# Reviewing an antibody Fv against a Roseibacillus four helix bundle protein

Target, a four helix bundle protein from Roseibacillus: MAKGTQYELQERTYQFAVSVRRVLSEEDLPPVCWEDSKQLLRSSGSVGANYIEANDSLSQRDKIYRMRVARKEASESRHWARLLSQTLPASLRDEMATIEDEADQLARILTTIVKKLPPAE

Starting Fv, heavy and light variable domains: VH: EVKLQESGPSLVKPSQTLSLTCSVTGDSVTSGFWSWIRQFPGNRLEYMGFVFLNDLVFYNPSLKSRISITRDTSKNQYYLDLNSVTTEDTAVYYCANDLNYYWGQGTTVTVSS VL: DIELTQSPATLSVTPGNSVSISCRASQSLEDDDGFHQLFWYQQKSHESPRLLIKYADKLASGIPSRFSGSGSGTDFTLSINSVETEDLAVYFCQQQESSPSTFGGGTKLEIK

This is the structural model for those sequences.
């Protein structure tokens, strides 16, 4: 548990995206998984990218918007990971279930952030 | 491991400004969700405010314009300033991280003549 | 501000027995994604609060499984199965559904 807890959210979102890429590159995937994997690669990378955009933004409204997008991408990542945990080769399914759980945790954290941020401007 | 440590005066006179420092190790104050929370005699907890990302702040309306939360990224510290204190501001002051739920040990501040 | 009302204010228990602590919110703590923004803390004498339960029902890292949380909407419960003497503390609920975040008034658990 301690090693699974990141003390900086931005780094945690980066490591999440890395873990997705690591699992999906371990072996050749059956054709049924190709589109879902592509979607997960896009969405998992977008979580951290939007966090970075929020941090660099000059407006509170845009910061809030970017955090909402990051949350959406984490939720979408959970969806694709859940699908892939049913369709990947058996050797990868436990690792994909771990990815689904991390996506769920990130979605919860990002939702808390969005709820705590007051309506801006 | 993230650690937070409060420091500052234990006694402040009424009408003055209470200034506290939170020193953070194991994480960067530039990217986290950093807050101040105080606990009054009798255990009641009050969330005072936070700083998030590079410049997004929130202050509890109950503190109105008396509160300011700032940070110094070069020292990896963030600060609480509470203006125009009264004896009602006597409390234990905690700094905390809202994303990993770590709290500092707390520092007792008494407002008295 | 969302008000949290804890009950009871004080609870005495013999070690080995189970207890429940209630936290009621003045409005729903369920967010748009179906998560419950309710958290439970333990505070022992002269210590800072320690997180026990996240999102109403998720056990925090390192917390004994005799602690559990339940509830939804406005009504939440912290349960301690087979209370131990080390559980002597004050317990707080906290909401993070809206700012300012707010806390319950606390429940003092005493050991008989």

The site was mostly helical, with a hydrophobic patch and many basic side chains. At the start, the heavy chain covered target Y51, M67, I113 and L117, while the light chain followed the target helix bearing R108, T111, T112 and K115. Both reached target K116. Binder residues are labelled heavy or light, numbered sequentially along each chain rather than by an antibody scheme.

All structures were predicted and all outcomes came from comparing computed interfaces, so nothing here was measured.

## 1. Heavy F33->Y

Heavy F33->Y was predicted to weaken binding greatly. The CDR-H1 phenylalanine had packed against target I113 and K116, and the variant could not be placed reliably. Tyrosine adds only a hydroxyl, so this spot may have lacked room or a partner for a polar tip. The starting design remained the running best.

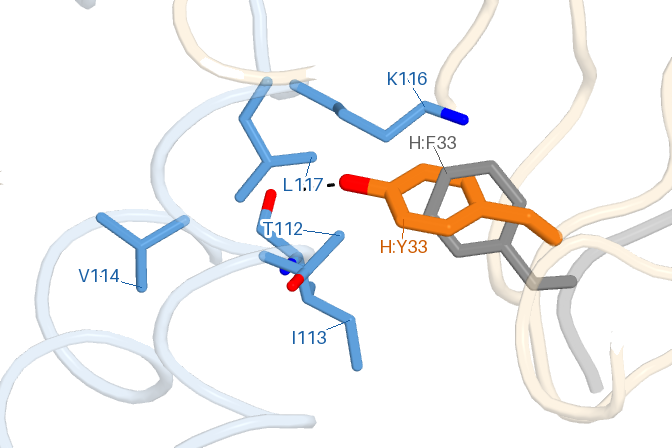
Heavy F33->Y near target I113 and K116, with the old side chain gray, the new one orange and target residues blue. Dashes in these pictures mark polar contacts in a single prediction; the text goes by what most predictions agree on, which may be fewer bonds.

## 2. Light F35->D + light Q37->E

With light F35->D + light Q37->E, the modelled interface improved. In CDR-L1, the ring at light 35 had rested on target A107, R108 and T111. Aspartate kept only R108, but formed a salt bridge with it. Light E37 preserved the glutamine's packing and hydrogen bond with target T112, and light D32 gained a salt bridge to target K115. Extra negative charge plausibly suited this basic helix, although the step did not separate the edits. Both were carried forward.

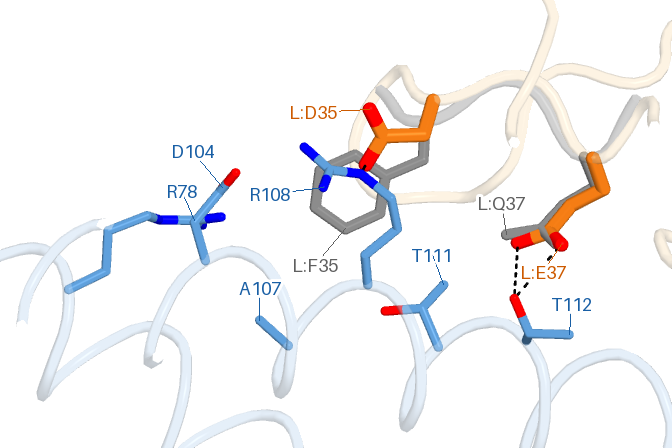
Light F35->D + light Q37->E beside target A107, R108, T111 and T112.

## 3. Heavy N54->A + light Y55->E

The variant carrying heavy N54->A + light Y55->E was predicted to bind far more weakly. Heavy N54 in CDR-H2 had hydrogen-bonded to target N55 and K63. Light Y55 in CDR-L2 had packed against target R108 and hydrogen-bonded to its backbone and to T112. No dependable pose emerged, so losing either the amide or the ring could have been responsible. Neither edit was kept.

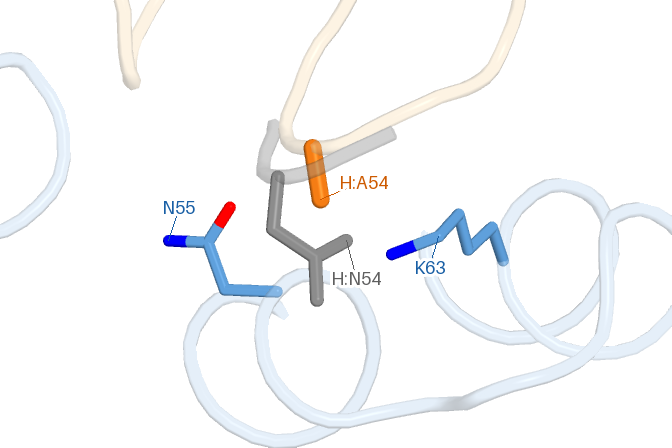
Heavy N54->A with target N55 and K63.

## 4. Light D33->N

Light D33->N was predicted to strengthen binding. The CDR-L1 aspartate had made a salt bridge with target R71 and a hydrogen bond with T111. Asparagine instead hydrogen-bonded to target R78 and packed against T111. The contacts do not fully explain why giving up a salt bridge helped, though a neutral amide may have eased repulsion within this very acidic loop. This became the running best.

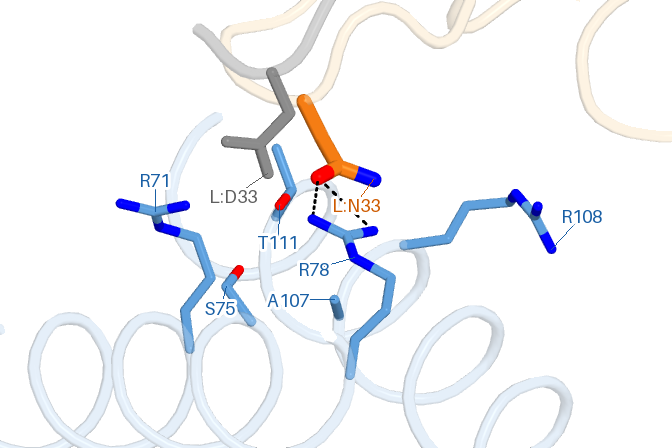
Light D33->N among target R71, R78 and T111.

## 5. Light D35->E

The modelled interface deteriorated with light D35->E. Glutamate retained the salt bridge to target R108 but lost the aspartate's packing against it. Farther away, heavy L56 left target P118, and heavy L99 traded target I109 for L9. Since the charge was unchanged, the longer side chain probably fitted less snugly. Aspartate stayed.

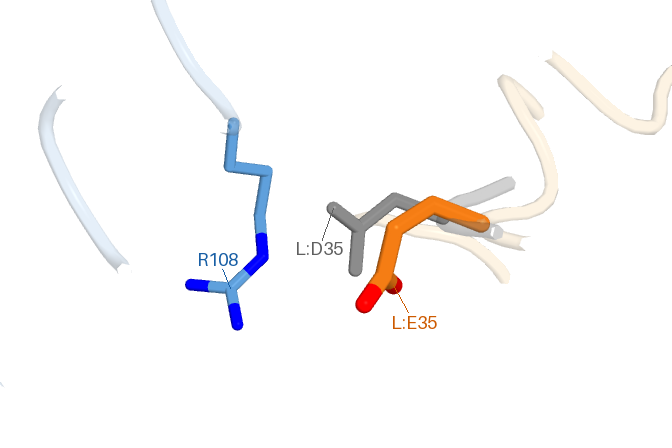
Light D35->E next to target R108.

## 6. Heavy F52->L + light N33->D

Heavy F52->L + light N33->D was predicted to weaken binding sharply, leaving no trustworthy pose. The CDR-H2 ring of heavy F52 had spanned target M67, I113 and L117, a patch that leucine would probably cover less well. The light edit reversed step 4, replacing the amide that bonded to target R78. Both may have contributed, and both were dropped.

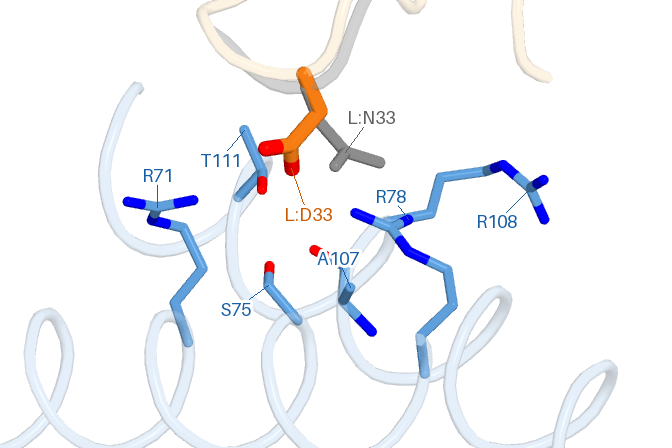
Light N33->D near target R71, R78 and T111, with the variant overlaid on the earlier design's pose.

## 7. Light Y55->K

Light Y55->K gave a design predicted to bind much more weakly. Tyrosine had lain against target R108 and hydrogen-bonded to T112, whereas the lysine variant had no reliable placement. Positive charge beside an arginine was probably unwelcome. Glutamate had also been part of a poor variant in step 3, consistent with the ring and hydroxyl themselves mattering. Tyrosine was retained.

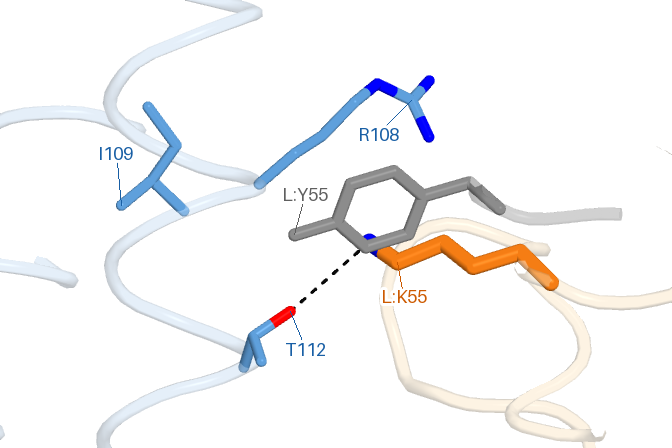
Light Y55->K beside target R108, I109 and T112.

## 8. Heavy S31->H + heavy L53->D + light D31->E + light N33->Q

After heavy S31->H + heavy L53->D + light D31->E + light N33->Q, the modelled interface deteriorated badly. Heavy 31 exchanged its hydrogen bond to target E8 for packing on N55. Heavy L53 had nestled against target Y51, A54, N55 and K63, but aspartate only grazed the last two. Light 31 lost target T111, as did light 33, whose glutamine hydrogen-bonded to target S75 and R78.

The pose shifted, pulling heavy F50 off target L117 and heavy F52 off M67 and I113. Lost hydrophobic packing was a likely cause, but no single edit could be blamed. None was kept.

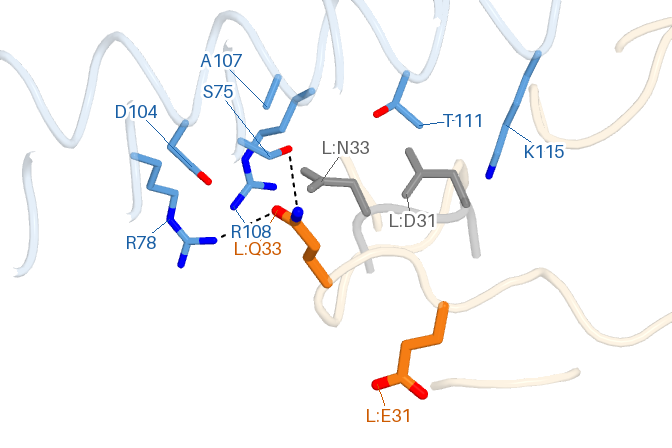
Light N33->Q + light D31->E near target S75, R78, T111 and K115.

## 9. Heavy L99->M + light D31->Q + light N33->S + light Q96->D

Heavy L99->M + light D31->Q + light N33->S + light Q96->D was predicted to weaken binding severely. Heavy L99 in CDR-H3 had packed on target I109 and I113. Light D31 and N33 had touched target T111, with N33 also bonding to R78. Light Q96 in CDR-L3 had packed against target T112 and K116, hydrogen-bonding to the lysine. Without a credible new pose, the cause remained unresolved, and the running best stood.

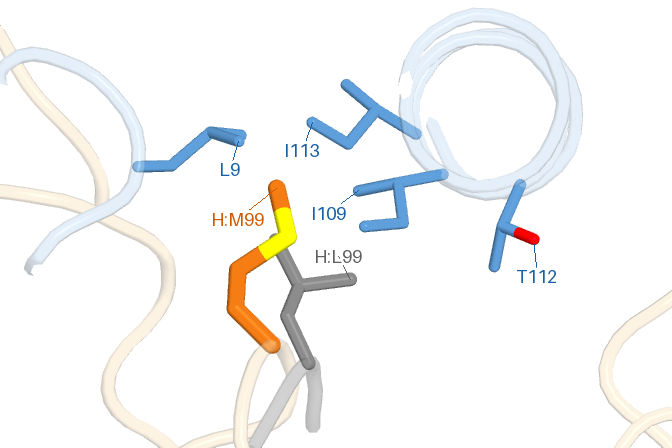
Heavy L99->M near target L9, I109 and I113, with the variant superposed on the earlier design's pose.

## 10. Heavy F33->M + heavy V57->I + heavy Y101->F + light Q96->N

The design with heavy F33->M + heavy V57->I + heavy Y101->F + light Q96->N was predicted to bind more tightly. Heavy M33 kept packing on target K116 but left I113. Being flexible and nonpolar, it may have fitted where tyrosine had not. Heavy 57, previously without a steady contact, gained a backbone hydrogen bond to target Q60. Heavy 101 had no stable contact before or after, and light N96 preserved the glutamine's interactions with target T112 and K116.

Elsewhere, heavy D55 lost its salt bridge to target K63, heavy N54 gained a backbone hydrogen bond to that lysine, and light Y55 gained packing on target T112. No edit could be credited alone, and all four entered the running best.

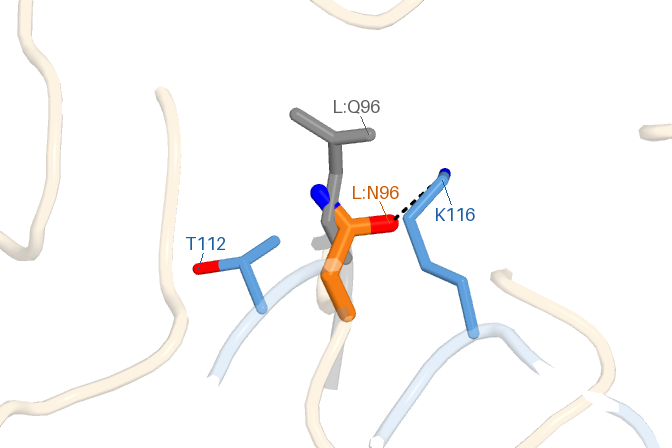
Light Q96->N with target T112 and K116.

## 11. Heavy F52->L + light K58->E

Heavy F52->L + light K58->E was predicted to weaken binding. In CDR-L2, light E58 replaced a like-charge encounter with target R108 by a salt bridge. Heavy L52, however, lost target M67 and only brushed I113 and L117. The lost packing probably outweighed the better charge pairing, in keeping with step 6, although neither edit was tested alone. Both were discarded.

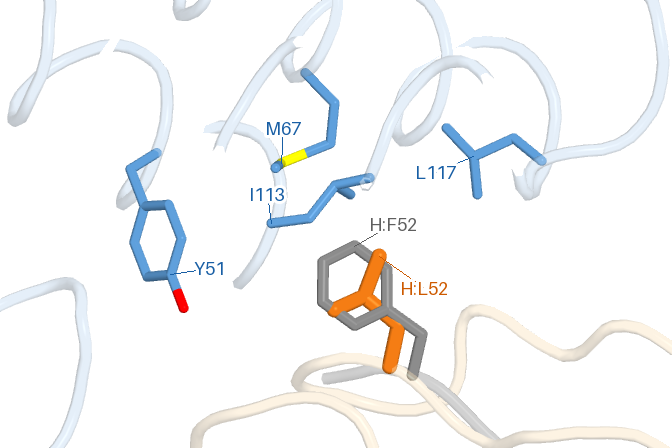
Heavy F52->L facing target M67, I113 and L117.

## 12. Light D35->F

When light D35->F restored the original ring, the modelled interface deteriorated. Phenylalanine packed on target A107 and R108 but could not keep the salt bridge, and light N33 moved its hydrogen bonding from target R78 to R71 and T111. This isolated one edit from step 2 and, with step 5, suggested that the position preferred a side chain both short and acidic. Aspartate stayed.

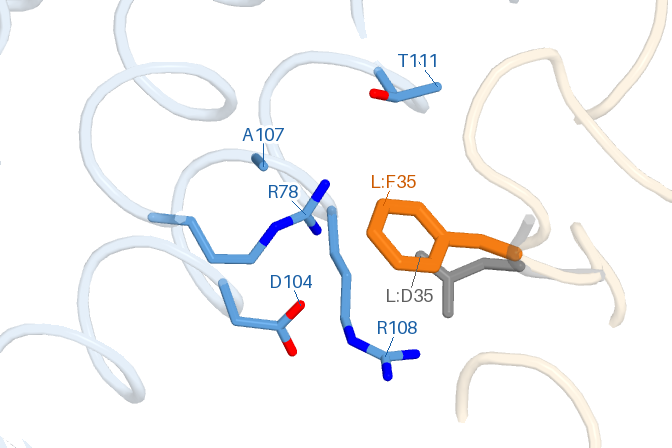
Light D35->F against target A107 and R108.

## 13. Heavy Y102->H

Heavy Y102->H left predicted binding essentially unchanged. Neither side chain at this CDR-H3 position touched the target consistently, which probably explains the indifference. Light S99 lost its hydrogen bond to the target K116 backbone without evident cost. The edit was not adopted.

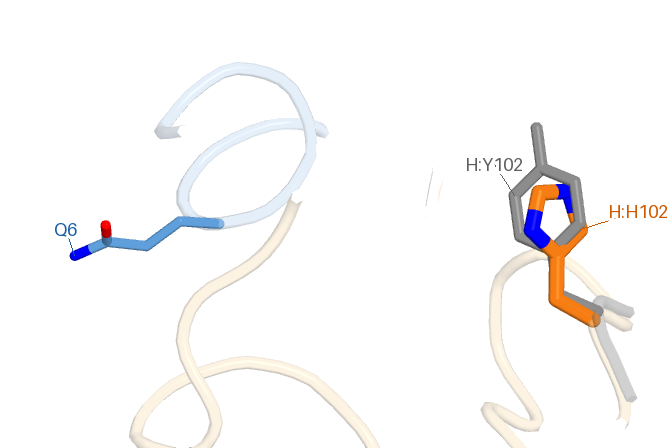
Heavy Y102->H near target Q6.

## 14. Heavy L99->P + light D35->N

With heavy L99->P + light D35->N, the Fv was predicted to bind far more weakly. Proline kept the leucine's contact with target I113 and added I109. Light N35 still packed on target R108 but lacked the salt bridge. Hydrogen bonds from light N33 to target R78 and from heavy N54 to target K63 also disappeared. The missing charge, proline's constraint on CDR-H3, or both could account for the result. Neither edit was kept.

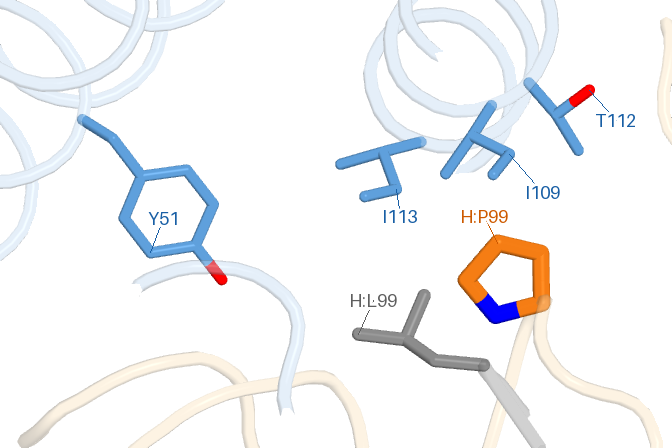
Heavy L99->P beside target I109 and I113.

## 15. Heavy F50->I + light E97->T

The modelled interface deteriorated steeply with heavy F50->I + light E97->T. Heavy F50 in CDR-H2 had packed against target K116 and L117, but isoleucine made no lasting contact. Light E97 in CDR-L3 had formed a salt bridge with target K115, which threonine scarcely reached. The Fv adopted a different pose, perhaps because both holds on this end of the helix were shortened together. The running best was unchanged.

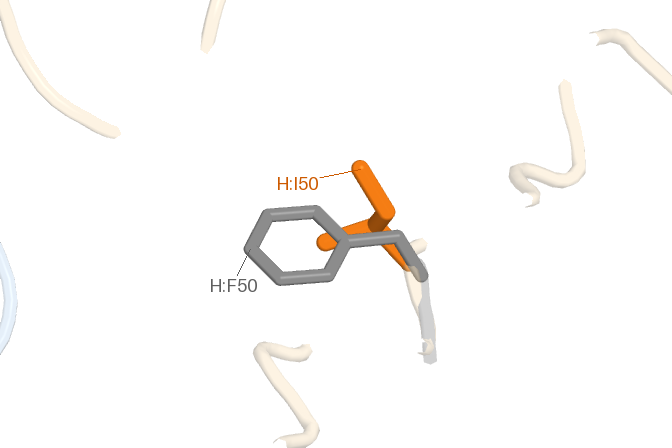
Heavy F50->I with the old binder overlaid on the new pose, where no target residue is close enough to be drawn.

## The final design

The best design came from step 10. It had a confidently modelled interface and was predicted to bind far more tightly than the start. It carried heavy F33->M + heavy V57->I + heavy Y101->F + light D33->N + light F35->D + light Q37->E + light Q96->N.

Final sequences: VH: EVKLQESGPSLVKPSQTLSLTCSVTGDSVTSGMWSWIRQFPGNRLEYMGFVFLNDLIFYNPSLKSRISITRDTSKNQYYLDLNSVTTEDTAVYYCANDLNFYWGQGTTVTVSS VL: DIELTQSPATLSVTPGNSVSISCRASQSLEDDNGDHELFWYQQKSHESPRLLIKYADKLASGIPSRFSGSGSGTDFTLSINSVETEDLAVYFCQQNESSPSTFGGGTKLEIK

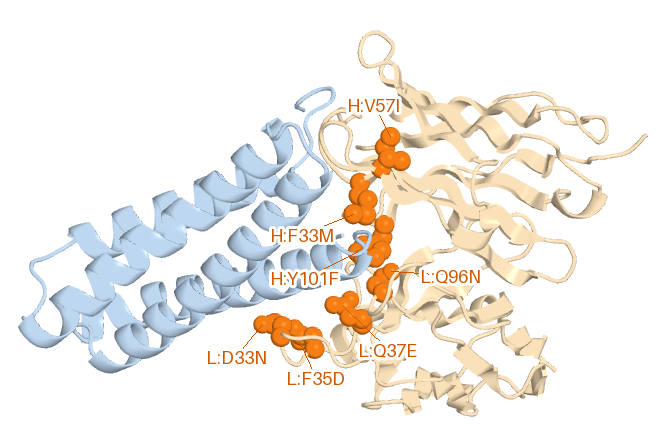
The final complex, with the target pale blue, the binder pale orange and side chains that differ from the start shown as orange spheres.

## What this target wants

The predictions favored hydrophobic coverage from the heavy chain: aromatic rings at heavy 50 and 52 over target M67, I113 and L117, leucine at heavy 53 against target Y51 and A54, and leucine at heavy 99 on target I113. These preferences came from combined edits and remain tentative. Heavy 33 accepted phenylalanine or methionine beside target K116.

Along the basic helix, the predictions favored precisely placed polar groups. The clearest cases were aspartate at light 35 and tyrosine at light 55, both against target R108, and neutral asparagine at light 33 by target R78. The best model also paired light D32 and E97 with target K115 and heavy D98 with target K116, while light E37 and N96 hydrogen-bonded to target T112 and K116, respectively.

The predictions argued against tyrosine at heavy 33, lysine at light 55, and lengthening or neutralizing light D35. Variants that shrank the heavy-chain rings at 50 or 52 also fared poorly, even when a new salt bridge appeared elsewhere.